Client: The site on this nuclear transport factor 2 family protein from an Omnitrophica bacterium mixes oily side chains with histidines and charged groups. How does a 64-residue minibinder cover the former without stranding the latter?

The target: MTDIRTNIQELIQGLLDGKILETFEKFYDDEVIMSENRVDERVGKESNLHHEEFFVKNFTLNSLEFGEVIVEGNRAAIESTWDITFPDGNRVVQRQVSVQIWKDGRIIREDFYHA

The starting binder: MTFEEFKKKQERLERLVERPQLSLQALINFYQDFYEASGQYTEEQKKEIVKRFNAVRNRFKEQQ

Modelled complex:
């Protein structure tokens, strides 16, 4: 039996601990759909893992902060702020909300919203 | 990926930043896609891609 709020707290802690790949492996479905503003969909765990591996190897995560976590049924909305440096030294910061759909202890869809 | 195919991805990135609908993840993904594909591009093609990407990233930073 899966408690989504408990899983999200563990996911958040894993990211804060810098365990990006392990956290992705544990909580994301093999067929997960990930998108930005409901466009630019990336389908499947392998494709998304490939991008996560590149990020971990080549970028610097300067800081990561989480804000509100809202859970209703099998859906969650999570505020976060990502501060990163590109391999060429350019620093970029974005505040975002991700909306997650959960099934059987795994995220099957995550949409990122930002402004 | 051919240069022409990659050029379409860059044109899309440029459109998204102006709406604005571009995410930080899209910038990261584009950077990675370029890194992985650029070995088959000429130096002039690579310079064009980098110049236009830098412009998009600068526009993105202005919006934050």
């Amino acid at each position: 039996m899966t408690d989504i709020r408990t899983n999200i707290q563990e996911l958040i802690q894993g990211l804060l601990d810098g365990k990006i790949l392990e956290t992705f492996e544990k909580f994301y479905d093999d067929e997960v759909i990930m998108s930005e503003n409901r466009v630019d969909e990336r389908v499947g765990k392998e494709s998304n893992l490939h991008h996560e591996e590149f990020f971990v190897k080549n970028f610097t995560l300067n800081s990561l902060e989480f804000g509100e976590v809202i859970v209703e049924g099998n859906r969650a909305a999570i505020e976060s702020t990502w501060d990163i440096t590109f391999p060429d030294g350019n620093r970029v910061v974005q505040r975002q909300v991700s909306v997650q759909i959960w099934k059987d202890g795994r995220i099957i869809r995550e949409d990122f919203y930002h402004a | 990926m051919t240069f022409e195919e990659f050029k379409k991805k860059q044109e899309r990135l440029e459109r998204l930043v102006e709406r604005p609908q571009l995410s930080l993840q899209a910038l990261i993904n584009f950077y990675q896609d370029f890194y992985e594909a650029s070995g088959q591009y000429t130096e002039e093609q690579k310079k064009e891609i980098v110049k236009r990407f830098n412009a998009v990233r600068n526009r993105f930073k202005e919006q934050q």

Consultant: We can judge that step by step, comparing each variant with the template, the best design so far. Structures and outcomes here are all computational: a prediction, not an assay, decides each verdict.

Client: In the binder's loop, P20 has no steady contact and Q21 grazes target N37 and H114. I28, in helix 2, rests on target F55, F59 and I84. What happens to binding with P20R, Q21N and I28K together?

Consultant: It likely goes up, and this becomes the template. R20 brushes target H114, and N21 hydrogen-bonds to N37. K28 lies against target F55, F59 and F86 and forms a salt bridge with E52. Lysine's hydrocarbon stem and charged tip plausibly suit that border, but no single substitution can take the credit.

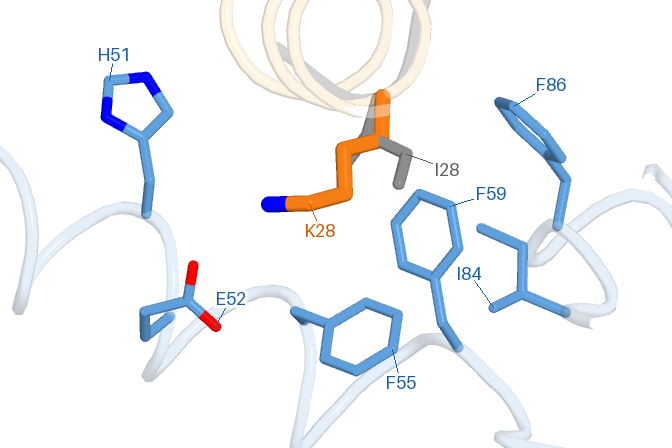
I28K, with the old side chain gray, the new one orange and target residues blue, including E52, F55, F59 and F86. Throughout, dashed lines are the polar contacts of just the one model drawn; the text counts only contacts that most of the models share.

Client: Binder R12, in helix 1, pairs with target D40. L24 nestles against target I84, F86, V92 and Q94, and terminal Q64 touches Q94. If we make R12E, L24A and Q64E, do we lose affinity?

Consultant: Yes, predicted affinity falls, so the template stays. E12 has no steady partner and A24 reaches only target Q94, while K28 loses its salt bridge. E64 gains one with target R95, apparently too little to compensate. The blame cannot be divided.

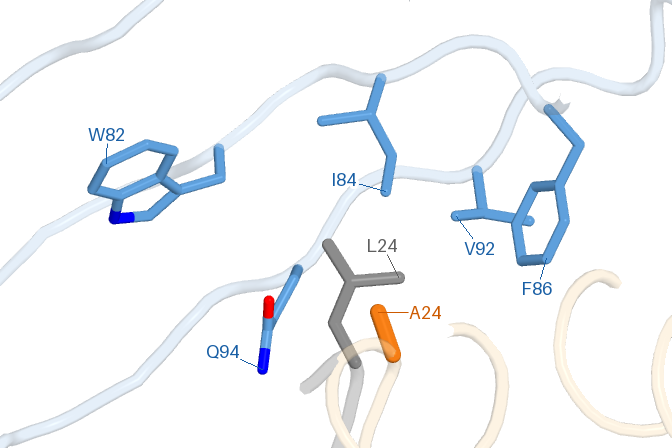
L24A beside target I84, F86, V92 and Q94.

Client: The binder's E36, in helix 2, hydrogen-bonds to target H50. Can you tell me whether E36T damages the interface?

Consultant: Yes, binding likely suffers, and we keep glutamate. Threonine only skims H50, probably being too short to hold that bond.

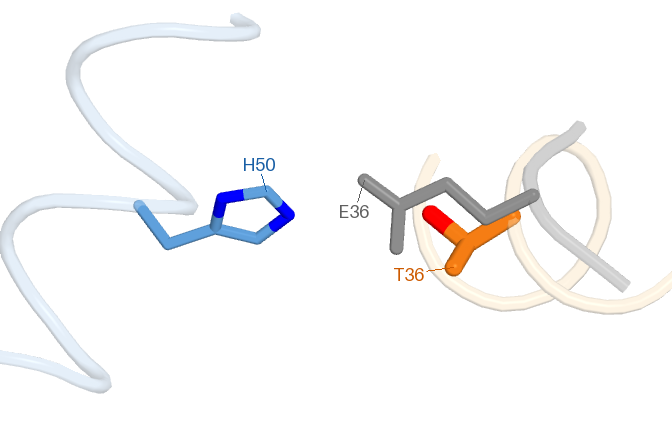
Binder E36T beside target H50.

Client: On the same helix, Q32 hydrogen-bonds to target H50 and leans on H51 and F54. What does Q32S do to binding?

Consultant: It likely goes up, and S32 joins the template. Serine keeps only the F54 contact, while binder K61 gains a hydrogen bond to target N90. A smaller residue may let the helix settle better, though that is an inference.

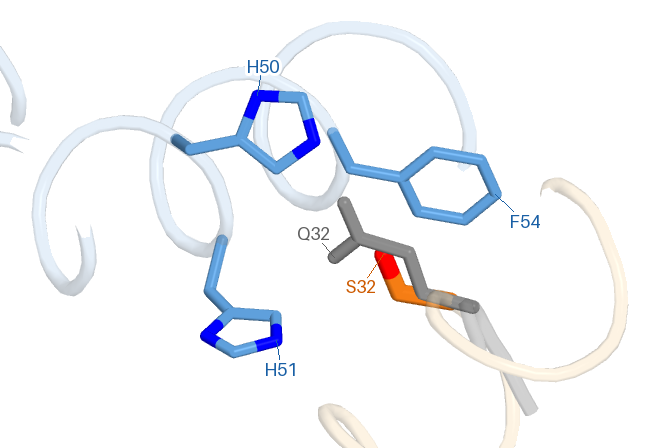
Q32S near target H50, H51 and F54.

Client: L16, in helix 1, lightly touches target V39 and D40. Does L16E cost us affinity?

Consultant: Yes, predicted affinity falls sharply, so leucine stays. E16 makes no steady contact, and binder R12 stops lying against D40. Leucine may help seat this helix, and a carboxylate near D40 could add repulsion.

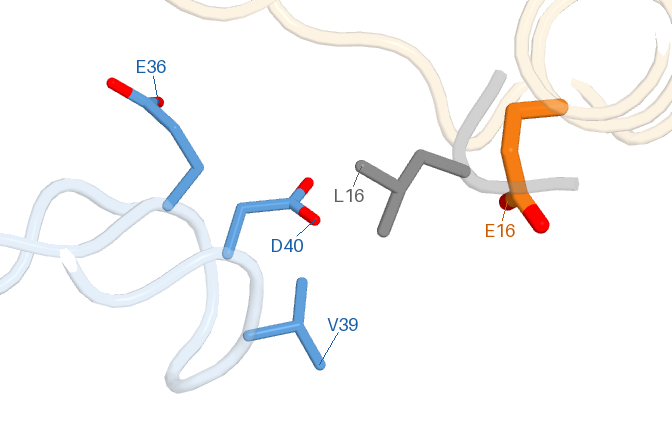
L16E near target E36, V39 and D40.

Client: The backbone of loop residue L22 hydrogen-bonds to target H114. Does L22G harm the interface?

Consultant: No, it likely benefits binding, and G22 enters the template. Yet glycine merely grazes H114, and binder S23 loses its hydrogen bond to target E36. The contacts don't explain the gain; perhaps glycine lets the loop bend more comfortably.

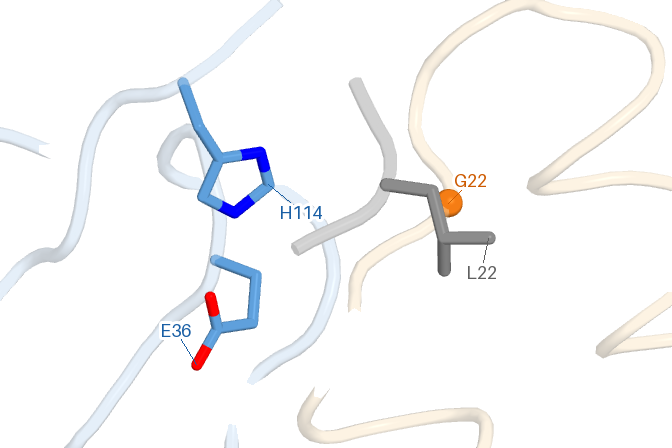
L22G near target E36 and H114.

Client: F6, in helix 1, has no steady contact with the target. What happens in the F6I variant?

Consultant: Binding likely goes up, and we carry I6 forward. Isoleucine has no steady contact either, so any benefit is presumably indirect, perhaps through the binder's own fold.

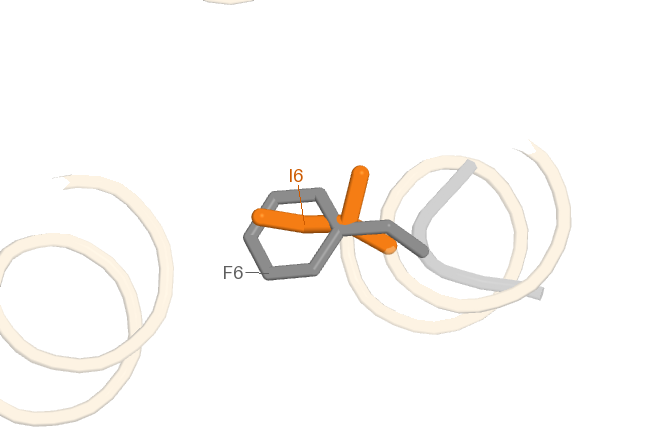
F6I, with no target residue close enough to draw.

Client: L16 now rests on target D40. If we make L16V, do we lose affinity?

Consultant: Yes, a large loss is predicted, and the template stands. The variant has no reliable modelled placement on the target. With glutamate also faring badly, greasiness alone seems insufficient; leucine's shape or its liking for helices may matter.

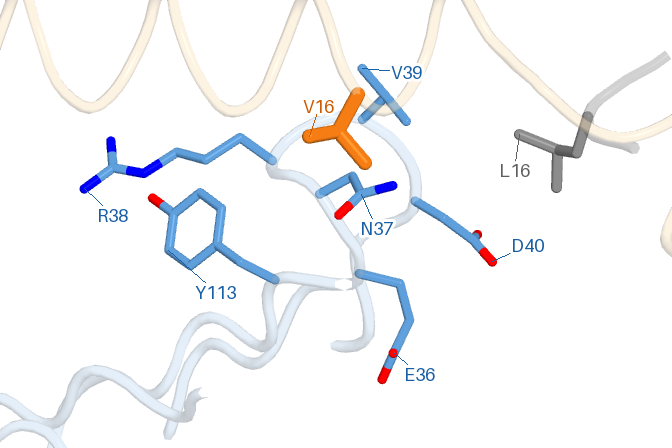
L16V laid onto the earlier design's pose, near target V39 and D40.

Client: In helix 2, Q25 touches target E36 and R42 and hydrogen-bonds to E52. K28 pairs with that E52 beside the phenylalanines, and N29 sits against target H51. Would Q25G, K28I and N29H together damage the interface?

Consultant: Yes, binding likely suffers badly, and none is kept. G25 just brushes target E36 and Q94, I28 covers F55, F59 and I84, and H29 meets R42 and H51. Both links to E52 vanish, a plausible cause, though glycine could also loosen the helix and histidine may fit poorly.

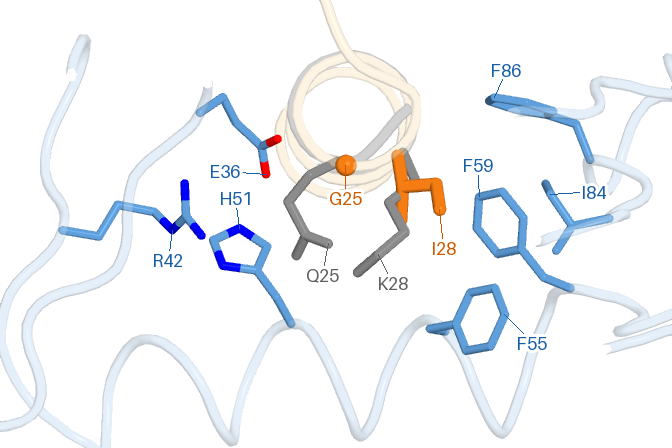
K28I and Q25G, with target E36, R42, F55, F59 and I84.

Client: What happens with K28R alone, given lysine's hold on target E52, F55, F59 and F86?

Consultant: Binding likely stays put, so the template keeps lysine. Arginine preserves the salt bridge and lies on target F55, F59 and I84, although binder Q25 loses its bond to E52. Either long, positive side chain seems to serve.

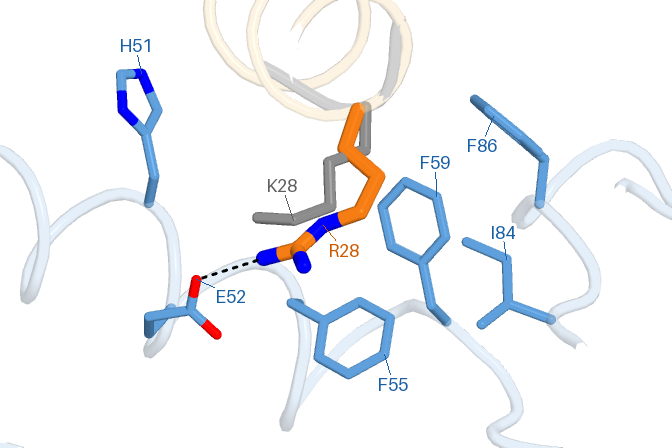
K28R among target E52, F55, F59, I84 and F86.

Client: Loop residue R20 only skims target N37 and A115. Do we lose affinity with R20W?

Consultant: Yes, predicted affinity drops steeply, and arginine stays. Tryptophan lands on target V97 and Y113, with the binder in a different pose. The big ring may favor another patch at the expense of the original fit.

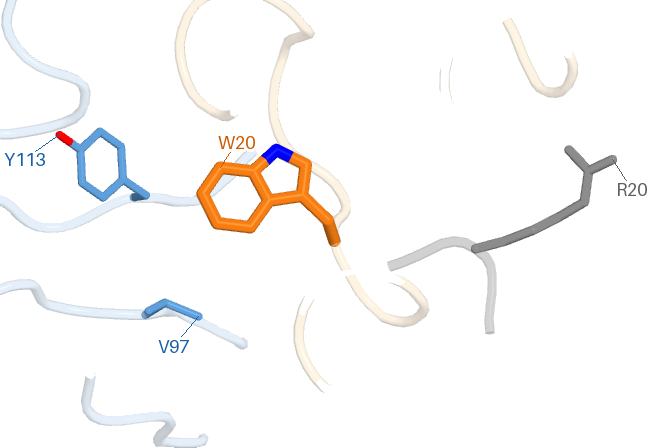
R20W by target V97 and Y113, with the old binder laid onto the new pose.

Client: G22 has just its faint contact with target H114. Can you say whether G22S hurts the interface?

Consultant: Yes, binding likely suffers greatly, so glycine remains. No trustworthy pose emerges, leaving no contacts to interpret. The loop may prefer a backbone shape that comes easiest to glycine.

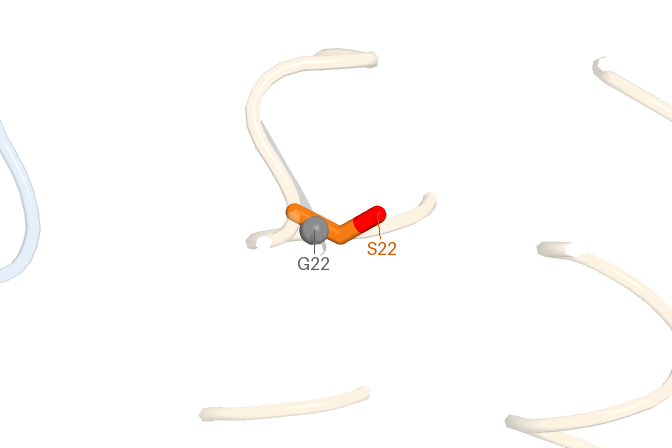
G22S laid onto the earlier design's pose, with no target residue close enough to draw.

Client: R57, in helix 3, stretches over target F86, N90 and V92 and forms a salt bridge with D88. What does R57L do?

Consultant: Binding likely goes far down, and we retain arginine. Leucine touches the same surface but cannot pair with D88, and binder K61 loses its bond to N90. The charged tip therefore looks important.

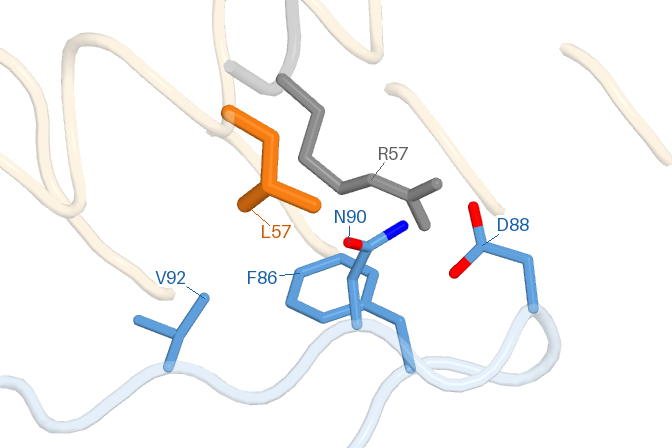
R57L against target F86, D88, N90 and V92.

Client: Q25 still contacts target E36 and R42 and bonds to E52. If we make Q25E, do we lose affinity?

Consultant: No, affinity is predicted to hold, and the template is unchanged. Glutamate gains a salt bridge with target R42 but sits near the negative E36 and E52. Attraction and repulsion probably cancel.

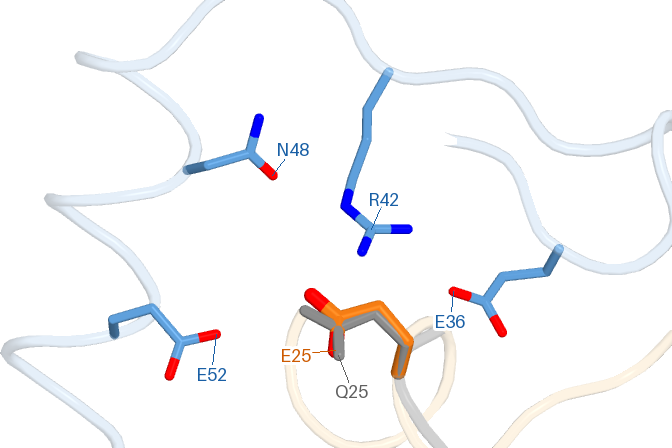
Q25E among target E36, R42 and E52.

Client: Binder N29 rests against target H51. Does N29L damage the interface?

Consultant: Yes, binding likely suffers severely, so asparagine stays. The modelled complex is too uncertain to read. A compact polar group may suit this spot, which would also fit the earlier variant containing N29H.

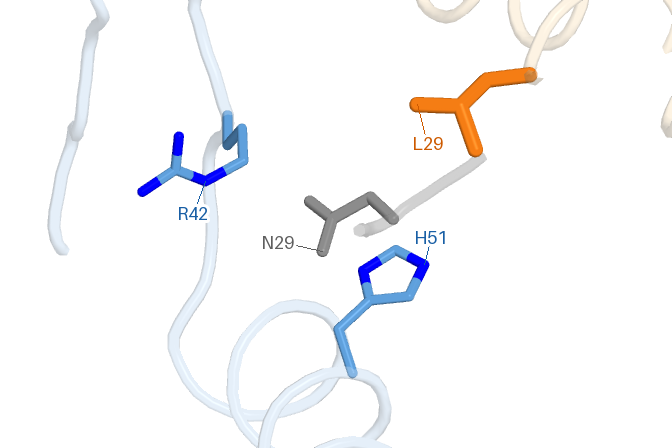
N29L laid onto the earlier design's pose, near target R42 and H51.

Client: What happens to binding if G22, lightly touching target H114, becomes aspartate in G22D?

Consultant: It likely goes down a long way, and glycine is retained. D22 grazes target E36 and H114, and nearby contacts shift, with binder L24 leaving target F86. Charge repulsion may contribute, but serine and leucine also trail glycine, pointing again to backbone shape.

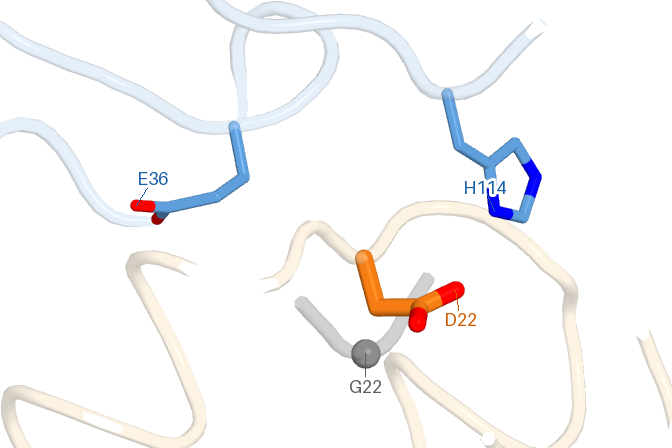
G22D near target E36 and H114.

Client: Which design comes out best overall?

Consultant: The template carrying F6I, P20R, Q21N, L22G, I28K and Q32S. It is predicted to bind far better than the start, with a confidently modelled interface.

Its sequence: MTFEEIKKKQERLERLVERRNGSLQALKNFYSDFYEASGQYTEEQKKEIVKRFNAVRNRFKEQQ

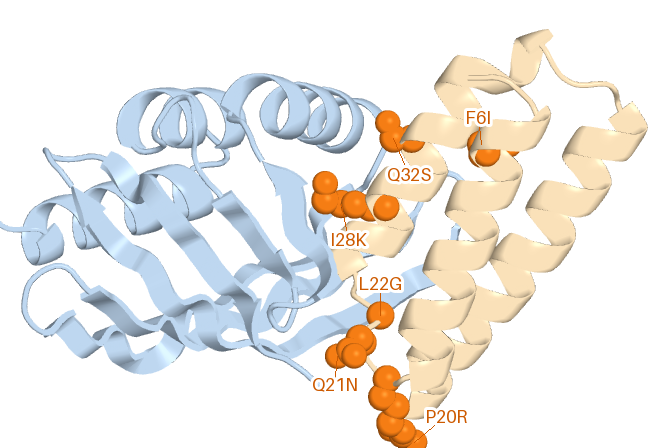
The whole final complex, with the target pale blue, the binder pale orange and side chains that differ from the start as orange spheres.

Client: So what does this target want from a binder?

Consultant: The predictions favor hydrophobic cover edged with matched polar groups. Binder L24, L27, Y31, Y35, F53 and F60 cover the patch around target F54, F59, I84, F86 and V92, though none is tested alone. Long, positive side chains suit the rim: lysine or arginine at 28 for target E52, and arginine at 57 for D88. Binder R12 likewise pairs with target D40.

Elsewhere on the binder, they favor glutamate at 36 to reach target H50, asparagine at 29, a small serine at 32, glutamine or glutamate at 25, leucine at 16, isoleucine at 6 and glycine at 22. They argue against tryptophan at 20, shortening the side chain at 36, and putting leucine in place of the polar groups at 29 or 57. Even the lightly touching positions 16 and 22 are best left as they are in this design.